The target was the REP element-mobilizing transposase RayT from Algoriphagus, possibly a single domain of it.

Target sequence: MPQSLAKVYLHIVFSTKNRISIIQDEVRPLAQAYFVQVGANLGSFTEEIFMMPDHIHWLCTLPRTITIADLVKNVKISSSIKYKELIHRDFEWQKGYGAFSVSQSKLETVKSISKTSWRIIKN

Starting nanobody, numbered sequentially along the chain: QVQLVESGGGSVQAGGSLRLSCAASGRTDSIDFVAWFRQAPGKERENVAVILSKSGQPYYAESVKGRFTISRDNAKNTVYLQMNSLKPEDTAVYYCAALVNKDGSPNFRNLIMYWGQGTQVTVSS

Predicted structure:
Amino acid sequence: MPQSLAKVYLHIVFSTKNRISIIQDEVRPLAQAYFVQVGANLGSFTEEIFMMPDHIHWLCTLPRTITIADLVKNVKISSSIKYKELIHRDFEWQKGYGAFSVSQSKLETVKSISKTSWRIIKN
Amino acid sequence: QVQLVESGGGSVQAGGSLRLSCAASGRTDSIDFVAWFRQAPGKERENVAVILSKSGQPYYAESVKGRFTISRDNAKNTVYLQMNSLKPEDTAVYYCAALVNKDGSPNFRNLIMYWGQGTQVTVSS
């Protein structure tokens, strides 16, 4: 079996369409778990996820077999379909995303940040 | 292909504790996560907690953090919801649900949610 070592961590960010605050506390745990599982099904493993009412922060690995664009496209498609059921029939993600590499040495710092700290850092 | 049976509901005084159980049977190896939901009279059903089947990582609604703990016993194919410091507003029918991915595909047609019948929790002041 060939052995290849590729460990790429990404911080991916994108928002709800028009940044509407539609992801409510009551559904957030399920929405986060669903998103994590969609990523895992694509070979992307989640280090941290924080859903805010109008956007998501996703710290994950990039699979060796697909591009960043394919990863983001597929998670948006799958989650948008499910979130129309779970959250609101008009749920949509905004087009576009940010994707930033994260070094292994920075990973533990990012993972230690609470949901409140993510809000403070973002704002 | 997955059947879920909740148990452990009942009546308790405010400040008390209950533990709910969700026993899964059938093709349980395809369950991606198990979730607890609740529905109070006249209100919409809301998610309370989720546990991922493989990692065991939990997620909680803000209203129950620090009071509720979701856990699993893989030998019994059972997920538990430990509910401490119960309040009258926790009164609801509690449902467990399992998300099943039938073939590992990211295709939404293969992601099916199965529901239990529900168990009543009543918290009196």
């Amino acid at each position: 079996m060939p052995q290849s070592l590729a460990k790429v961590y990404l911080h991916i960010v994108f928002s709800t369409k028009n940044r509407i605050s539609i992801i409510q506390d009551e559904v957030r745990p399920l929405a986060q778990a669903y998103f994590v599982q969609v990523g895992a099904n694509l070979g992307s493993f989640t280090e941290e996820i924080f859903m805010m009412p109008d956007h998501i922060h996703w710290l994950c690995t990039l699979p060796r077999t697909i591009t960043i664009a394919d990863l983001v496209k597929n998670v948006k498609i799958s989650s948008s379909i499910k979130y129309k059921e779970l959250i609101h029939r008009d749920f949509e993600w905004q087009k576009g995303y940010g994707a930033f590499s994260v070094s292994q040495s920075k990973l533990e710092t990012v993972k230690s940040i609470s949901k409140t700290s993510w809000r403070i850092i973002k704002n | 292909q997955v059947q879920l049976v909740e148990s452990g509901g009942g009546s308790v005084q405010a400040g008390g504790s209950l533990r709910l159980s969700c026993a899964a049977s059938g093709r349980t190896d395809s369950i991606d996560f198990v979730a607890w939901f609740r529905q109070a009279p006249g209100k919409e059903r809301e998610n309370v907690a989720v546990i991922l089947s493989k990692s065991g990582q939990p997620y909680y609604a803000e209203s129950v953090k620090g009071r509720f703990t979701i856990s699993r016993d893989n030998a019994k194919n059972t997920v538990y919801l430990q509910m401490n410091s119960l309040k009258p507003e926790d009164t609801a029918v509690y449902y467990c649900a399992a998300l099943v991915n039938k073939d590992g595909s990211p295709n939404f047609r293969n992601l099916i949610m199965y529901w239990g019948q529900g168990t009543q929790v009543t918290v009196s002041s």

All structures and changes in binding described here were computed, not measured.

## Candidate 1: Leu52Trp/Leu111Met

The mutations replaced leucines in the binder's CDR2 and CDR3 loops. The starting design had no reliable pose, so neither leucine had known contacts. The predicted effect on the binder's hold on the target was to loosen it. The candidate also lacked a reliable pose, leaving no contacts to explain the result, and the starting design remained the running best.

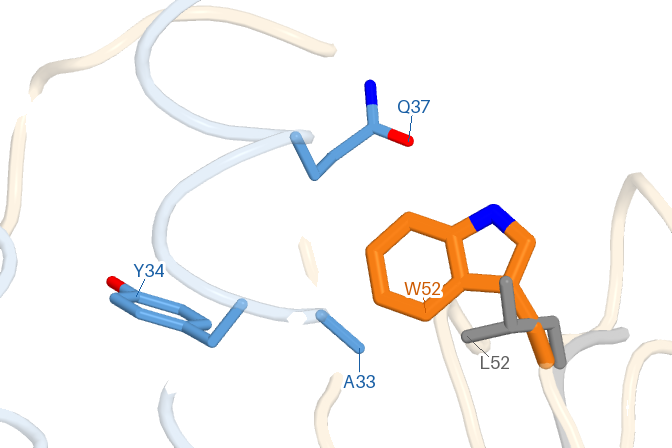
Leu52Trp near target Ala33, Tyr34 and Gln37, with the old side chain gray, the new one orange and target residues blue. The close-ups each come from a single predicted structure, whose polar contacts are dashed; the text follows the consensus of the predictions, so the two can differ.

## Candidate 2: Tyr59Phe/Leu99Ile

These mutations removed a hydroxyl in CDR2 and moved a side-chain branch in CDR3, again with no known contacts to lose. The pair was flagged for a large predicted affinity gain and became the running best.

A credible pose now emerged. Phe59 lay against target Pro29, Gln32, Ala33, Val36 and Ile49, while Ile99 met target Leu30. That largely nonpolar patch may have suited a ring with no hydroxyl to bury, although neither mutation was tested alone.

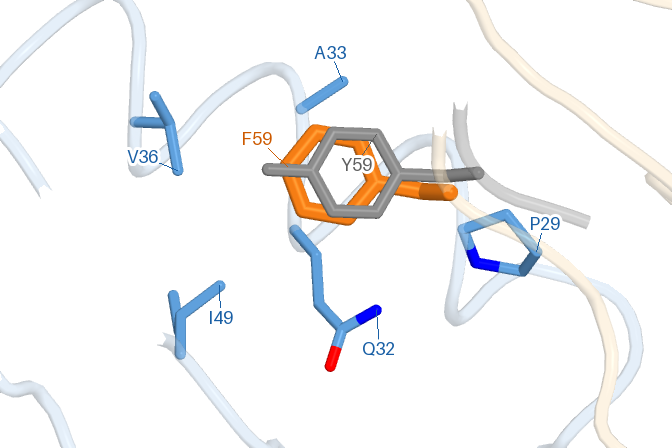
Tyr59Phe beside target Pro29, Gln32, Ala33, Val36 and Ile49.

## Candidate 3: Leu52Tyr/Asn107Gly

Binder Leu52 had rested on target Ala33 and Val36, and binder Asn107 had made a backbone hydrogen bond to target Tyr34. After these mutations, the binder was predicted to hold on far more loosely than the running best. No dependable pose remained. Tyrosine may have crowded the helix surface, or glycine may have made CDR3 too flexible.

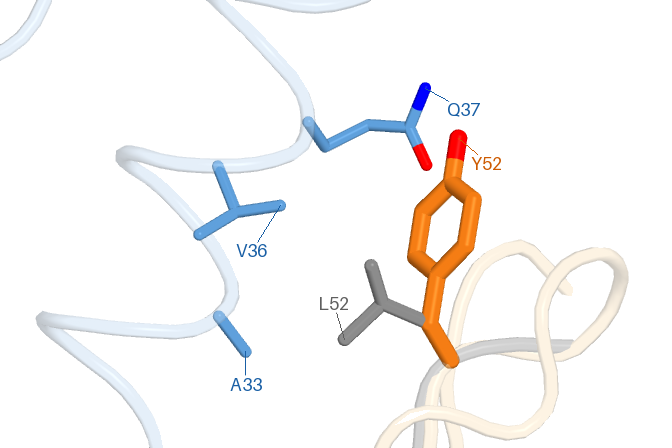
Leu52Tyr overlaid on the earlier pose, with target Ala33, Val36 and Gln37.

## Candidate 4: Leu52Thr/Asn107His/Phe108Ser

Besides Leu52 and Asn107, this candidate replaced binder Phe108, which had leaned on target Tyr34 and Gln37. The computed effect on binding was about neutral, and the running best stayed.

Thr52 and His107 found no consistent partners, and Ser108 only grazed target Glu85. Binder Phe59 left target Ile49, and the backbone hydrogen bonds from binder Pro106 and Arg109 to target Asn41 and Lys82 disappeared. A new one joined binder Leu111 to Glu85, hinting that CDR3 had shifted, but the contacts did not explain why so many losses were tolerated.

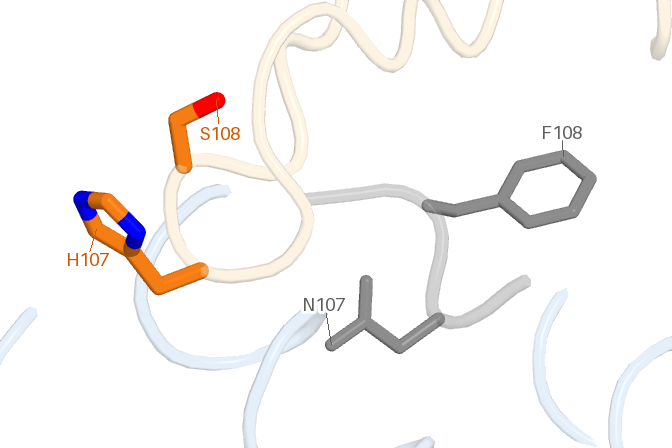
Phe108Ser and Asn107His, with no target residue near enough to draw.

## Candidate 5: Phe59Ile/Asn107Ile

Binder Phe59 had covered the patch around target Ala33 and Val36, while Asn107 had bonded to target Tyr34. With isoleucine at both positions, affinity was expected to fall sharply. The pose became uncertain. Isoleucine kept position 59 nonpolar but perhaps could not match a flat ring's reach, and the CDR3 mutation may also have contributed.

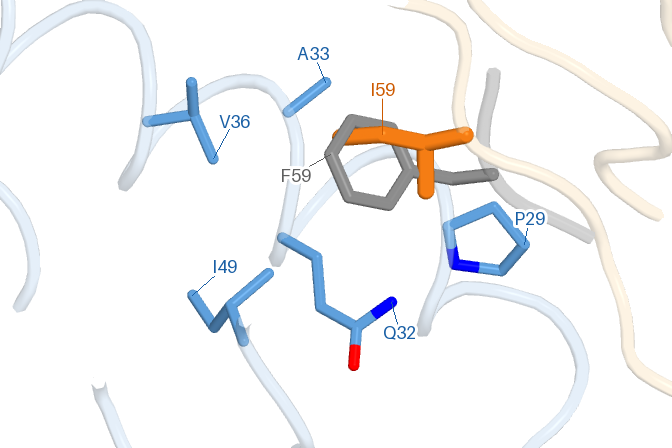
Phe59Ile with target Pro29, Gln32, Ala33, Val36 and Ile49.

## Candidate 6: Phe59Tyr/Ile99Leu/Asn107Ser

Two mutations restored the starting residues where Phe59 had covered its patch and Ile99 had touched target Leu30. The third replaced Asn107, the partner of target Tyr34. The modelled hold on the target was much looser. Like the starting design, from which it differed only by Ser107, this candidate had no reliable pose, suggesting that at least one of Phe59 and Ile99 mattered.

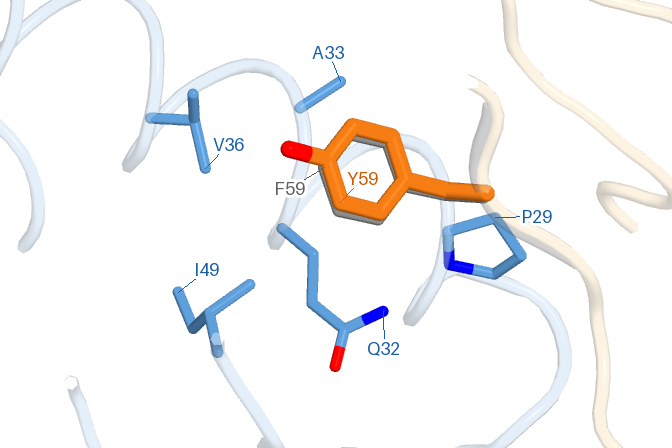
Phe59Tyr overlaid on the earlier pose, with target Pro29, Gln32, Ala33, Val36 and Ile49.

## Candidate 7: Val50Trp/Asn107Thr

Val50, in the binder's CDR2, had nestled against target Pro29, Leu30 and Ala33, and Asn107 had bonded to target Tyr34. The prediction flagged a large affinity loss. The binder could not be placed with confidence. Tryptophan was plausibly too bulky for a space that valine had filled, though Thr107 could not be ruled out.

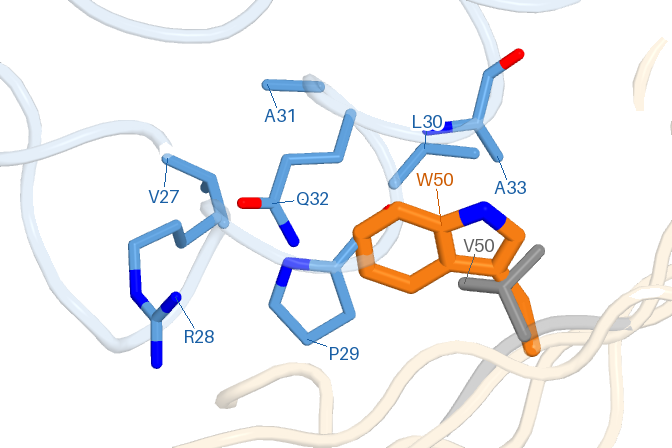
Val50Trp overlaid on the earlier pose, with the target stretch from Val27 to Ala33.

## Candidate 8: Val50Asp/Leu52Gln/Ile99Phe

The three original binder side chains had together covered target Pro29, Leu30, Ala33 and Val36. After the mutations, the binder was expected to grip much more weakly than the running best. No trustworthy pose was found. Burying a charge and an amide against nonpolar residues would cost hydration with little in return, and Phe99 may have added crowding.

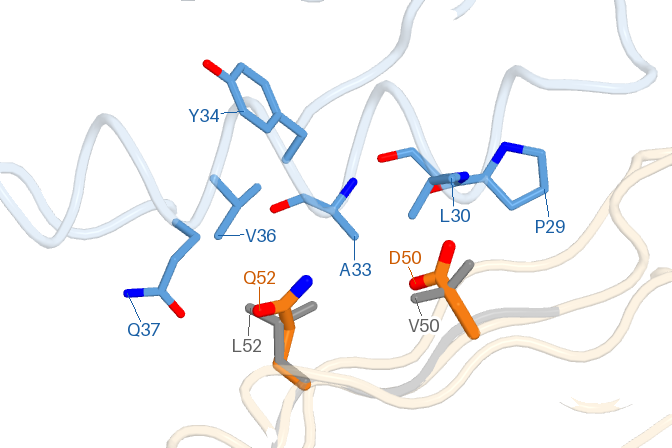
Val50Asp and Leu52Gln overlaid on the earlier pose, with target Pro29, Leu30, Ala33, Tyr34, Val36 and Gln37.

## Candidate 9: Phe59Asn/Pro106Asn

Binder Phe59 had spanned its nonpolar patch, and the backbone of binder Pro106 had hydrogen-bonded to target Asn41. The predicted effect on binding was strongly negative, with no settled pose. Small, polar asparagine was probably a poor substitute for the ring, and losing proline may have relaxed CDR3.

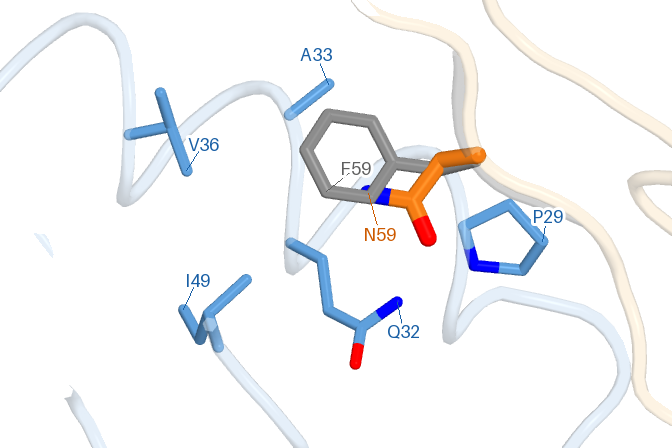
Phe59Asn overlaid on the earlier pose, with target Pro29, Gln32, Ala33, Val36 and Ile49.

## Candidate 10: Phe59Tyr/Pro106Asn

The same two binder residues, which had met the Ala33 patch and Asn41 on the target, were replaced, this time keeping an aromatic ring at 59. Affinity was again predicted to decrease steeply, and the pose was unreliable. A ring alone was therefore not enough: the hydroxyl, Asn106 or both may have been responsible.

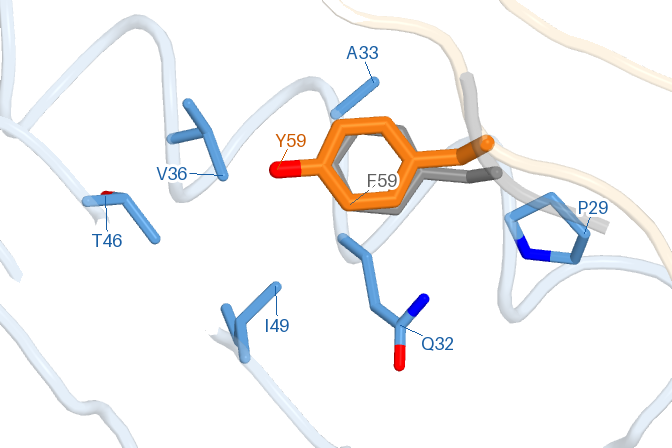
Phe59Tyr with target Pro29, Gln32, Ala33, Val36, Thr46 and Ile49.

## Candidate 11: Val50Leu/Pro106Lys/Leu111Val

Binder Val50 had touched target Pro29, Leu30 and Ala33, Pro106 had bonded to target Asn41, and Leu111 had rested on target Tyr34 and Lys82. The computed hold became far looser, and no clear pose survived. Even leucine may have been too large at 50, but either CDR3 mutation could also have explained the loss.

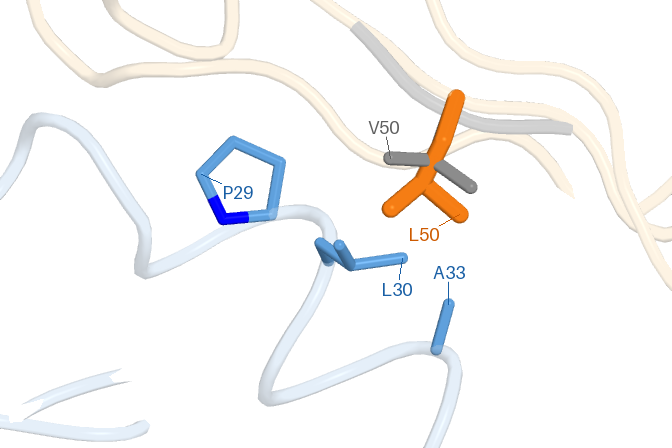
Val50Leu overlaid on the earlier pose, with target Pro29, Leu30 and Ala33.

## Candidate 12: Asn107Asp/Leu111Glu

Two acidic residues entered the binder's CDR3, where Asn107 had bonded to target Tyr34 and Leu111 had lain against Tyr34 and Lys82. The pair was flagged for a predicted affinity gain and was carried forward as the running best.

Glu111 still packed on Tyr34, added a hydrogen bond to it and formed a salt bridge with Lys82. Asp107 settled against target Ser78 and Ile81. Binder Phe37 and Phe108 gained contacts with target Leu30 and Val38, respectively, while the backbone bonds of Pro106 and Arg109 were lost. Glutamate seemed well matched to a neighboring hydroxyl and positive charge, but its contribution was not isolated.

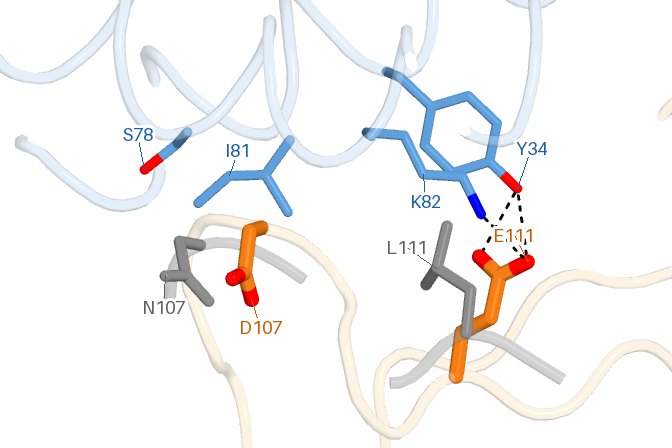
Asn107Asp and Leu111Glu with target Tyr34, Ser78, Ile81 and Lys82.

## Candidate 13: Phe59Leu/Pro106Arg/Asp107Phe

Binder Phe59 had spanned its usual patch, Pro106 had only brushed target Val38, Asn41 and Ser78, and Asp107 had touched target Ser78 and Ile81. After these mutations, the binder was predicted to hold on more loosely than the running best.

Leu59 reached only Gln32 and Ala33, whereas Arg106 and Phe107 kept their predecessors' partners. Binder Arg109 gained target Ile81, and binder Phe37 lost target Leu30. Reduced coverage at 59 was a plausible cause.

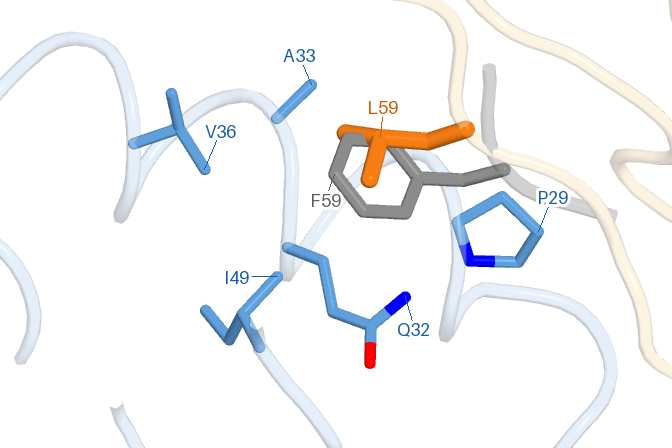
Phe59Leu with target Pro29, Gln32, Ala33, Val36 and Ile49.

## Candidate 14: Phe59Leu/Asp107Ile

This candidate also replaced binder Phe59 on its patch and Asp107 beside target Ser78 and Ile81, but kept Pro106. The modelled effect on binding was strongly negative.

Leu59 touched Pro29, Gln32 and Ala33 but again missed Val36 and Ile49, and Ile107 kept the same partners as aspartate. Binder Glu111 now lay close to target Glu85. Repulsion between those acids may have compounded the poorer packing.

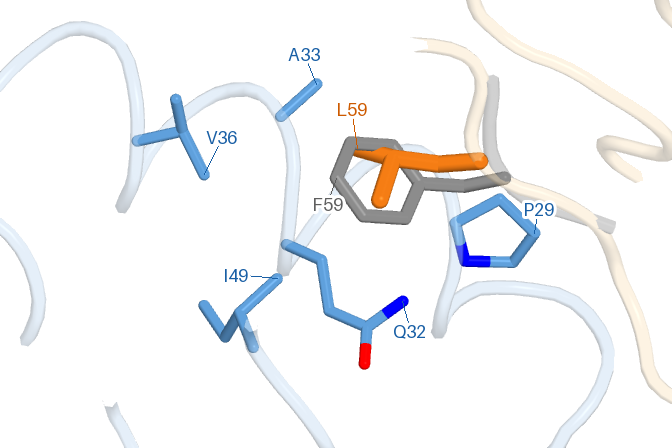
Phe59Leu beside target Pro29, Gln32, Ala33, Val36 and Ile49.

## Candidate 15: Phe33Ile/Gln57Arg/Asp107Ala

In the binder, CDR1 Phe33 had packed on target Ala33 and Tyr34, CDR2 Gln57 had hydrogen-bonded to the backbone of target Thr46, and Asp107 had touched target Ser78 and Ile81. With these mutations, affinity was expected to increase, and the candidate became the running best.

Ile33 kept only Tyr34, and Ala107 just skimmed Ser78. Arg57 bonded to the backbones of both Thr46 and Glu47, and binder Ile99 firmed up its contact with target Leu30. Phe59 lost Ile49, and the salt bridge from Glu111 to Lys82 disappeared. Arginine's reach and extra hydrogen-bond donors may have outweighed these losses, though no mutation could be credited alone.

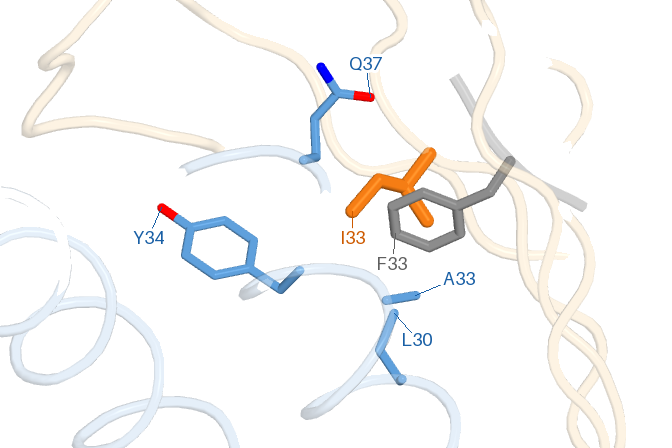
Phe33Ile with target Leu30, Ala33, Tyr34 and Gln37.

## What the target wanted from a binder

Candidate 15 was the best overall, with a confidently modelled interface and far better predicted binding than the start. It carried Phe33Ile/Gln57Arg/Tyr59Phe/Leu99Ile/Asn107Ala/Leu111Glu.

Final sequence: QVQLVESGGGSVQAGGSLRLSCAASGRTDSIDIVAWFRQAPGKERENVAVILSKSGRPFYAESVKGRFTISRDNAKNTVYLQMNSLKPEDTAVYYCAAIVNKDGSPAFRNEIMYWGQGTQVTVSS

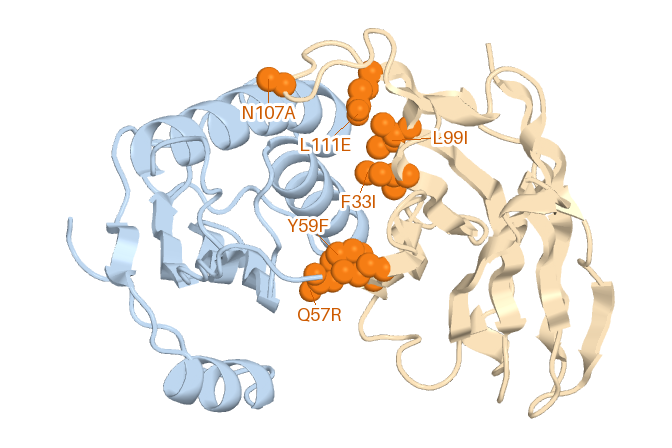
The final complex, with the target pale blue, the binder pale orange and side chains that differ from the start as orange spheres.

The predictions favored nonpolar cover for the target helix bearing Pro29, Leu30, Ala33, Tyr34 and Val36. The binder supplied a phenyl ring at 59, a compact valine at 50, leucine at 52, and isoleucines at 33 and 99, supported by framework Phe37 and Asn47. In CDR3, Pro106 met target Asn41, Phe108 met Tyr34 and Val38, and Arg109 met Ile81.

Polar contacts were favored around that core: arginine at binder 57 reaching the target backbone at Thr46 and Glu47, and glutamate at 111 beside target Tyr34, even without a lasting salt bridge. Position 107 appeared to need no large side chain.

The predictions argued against replacing Phe59 or Pro106, enlarging or charging Val50, and putting tyrosine at 52. They also suggested caution about bringing Glu111 near target Glu85. Because mutations always came in groups, each of these preferences remained an inference.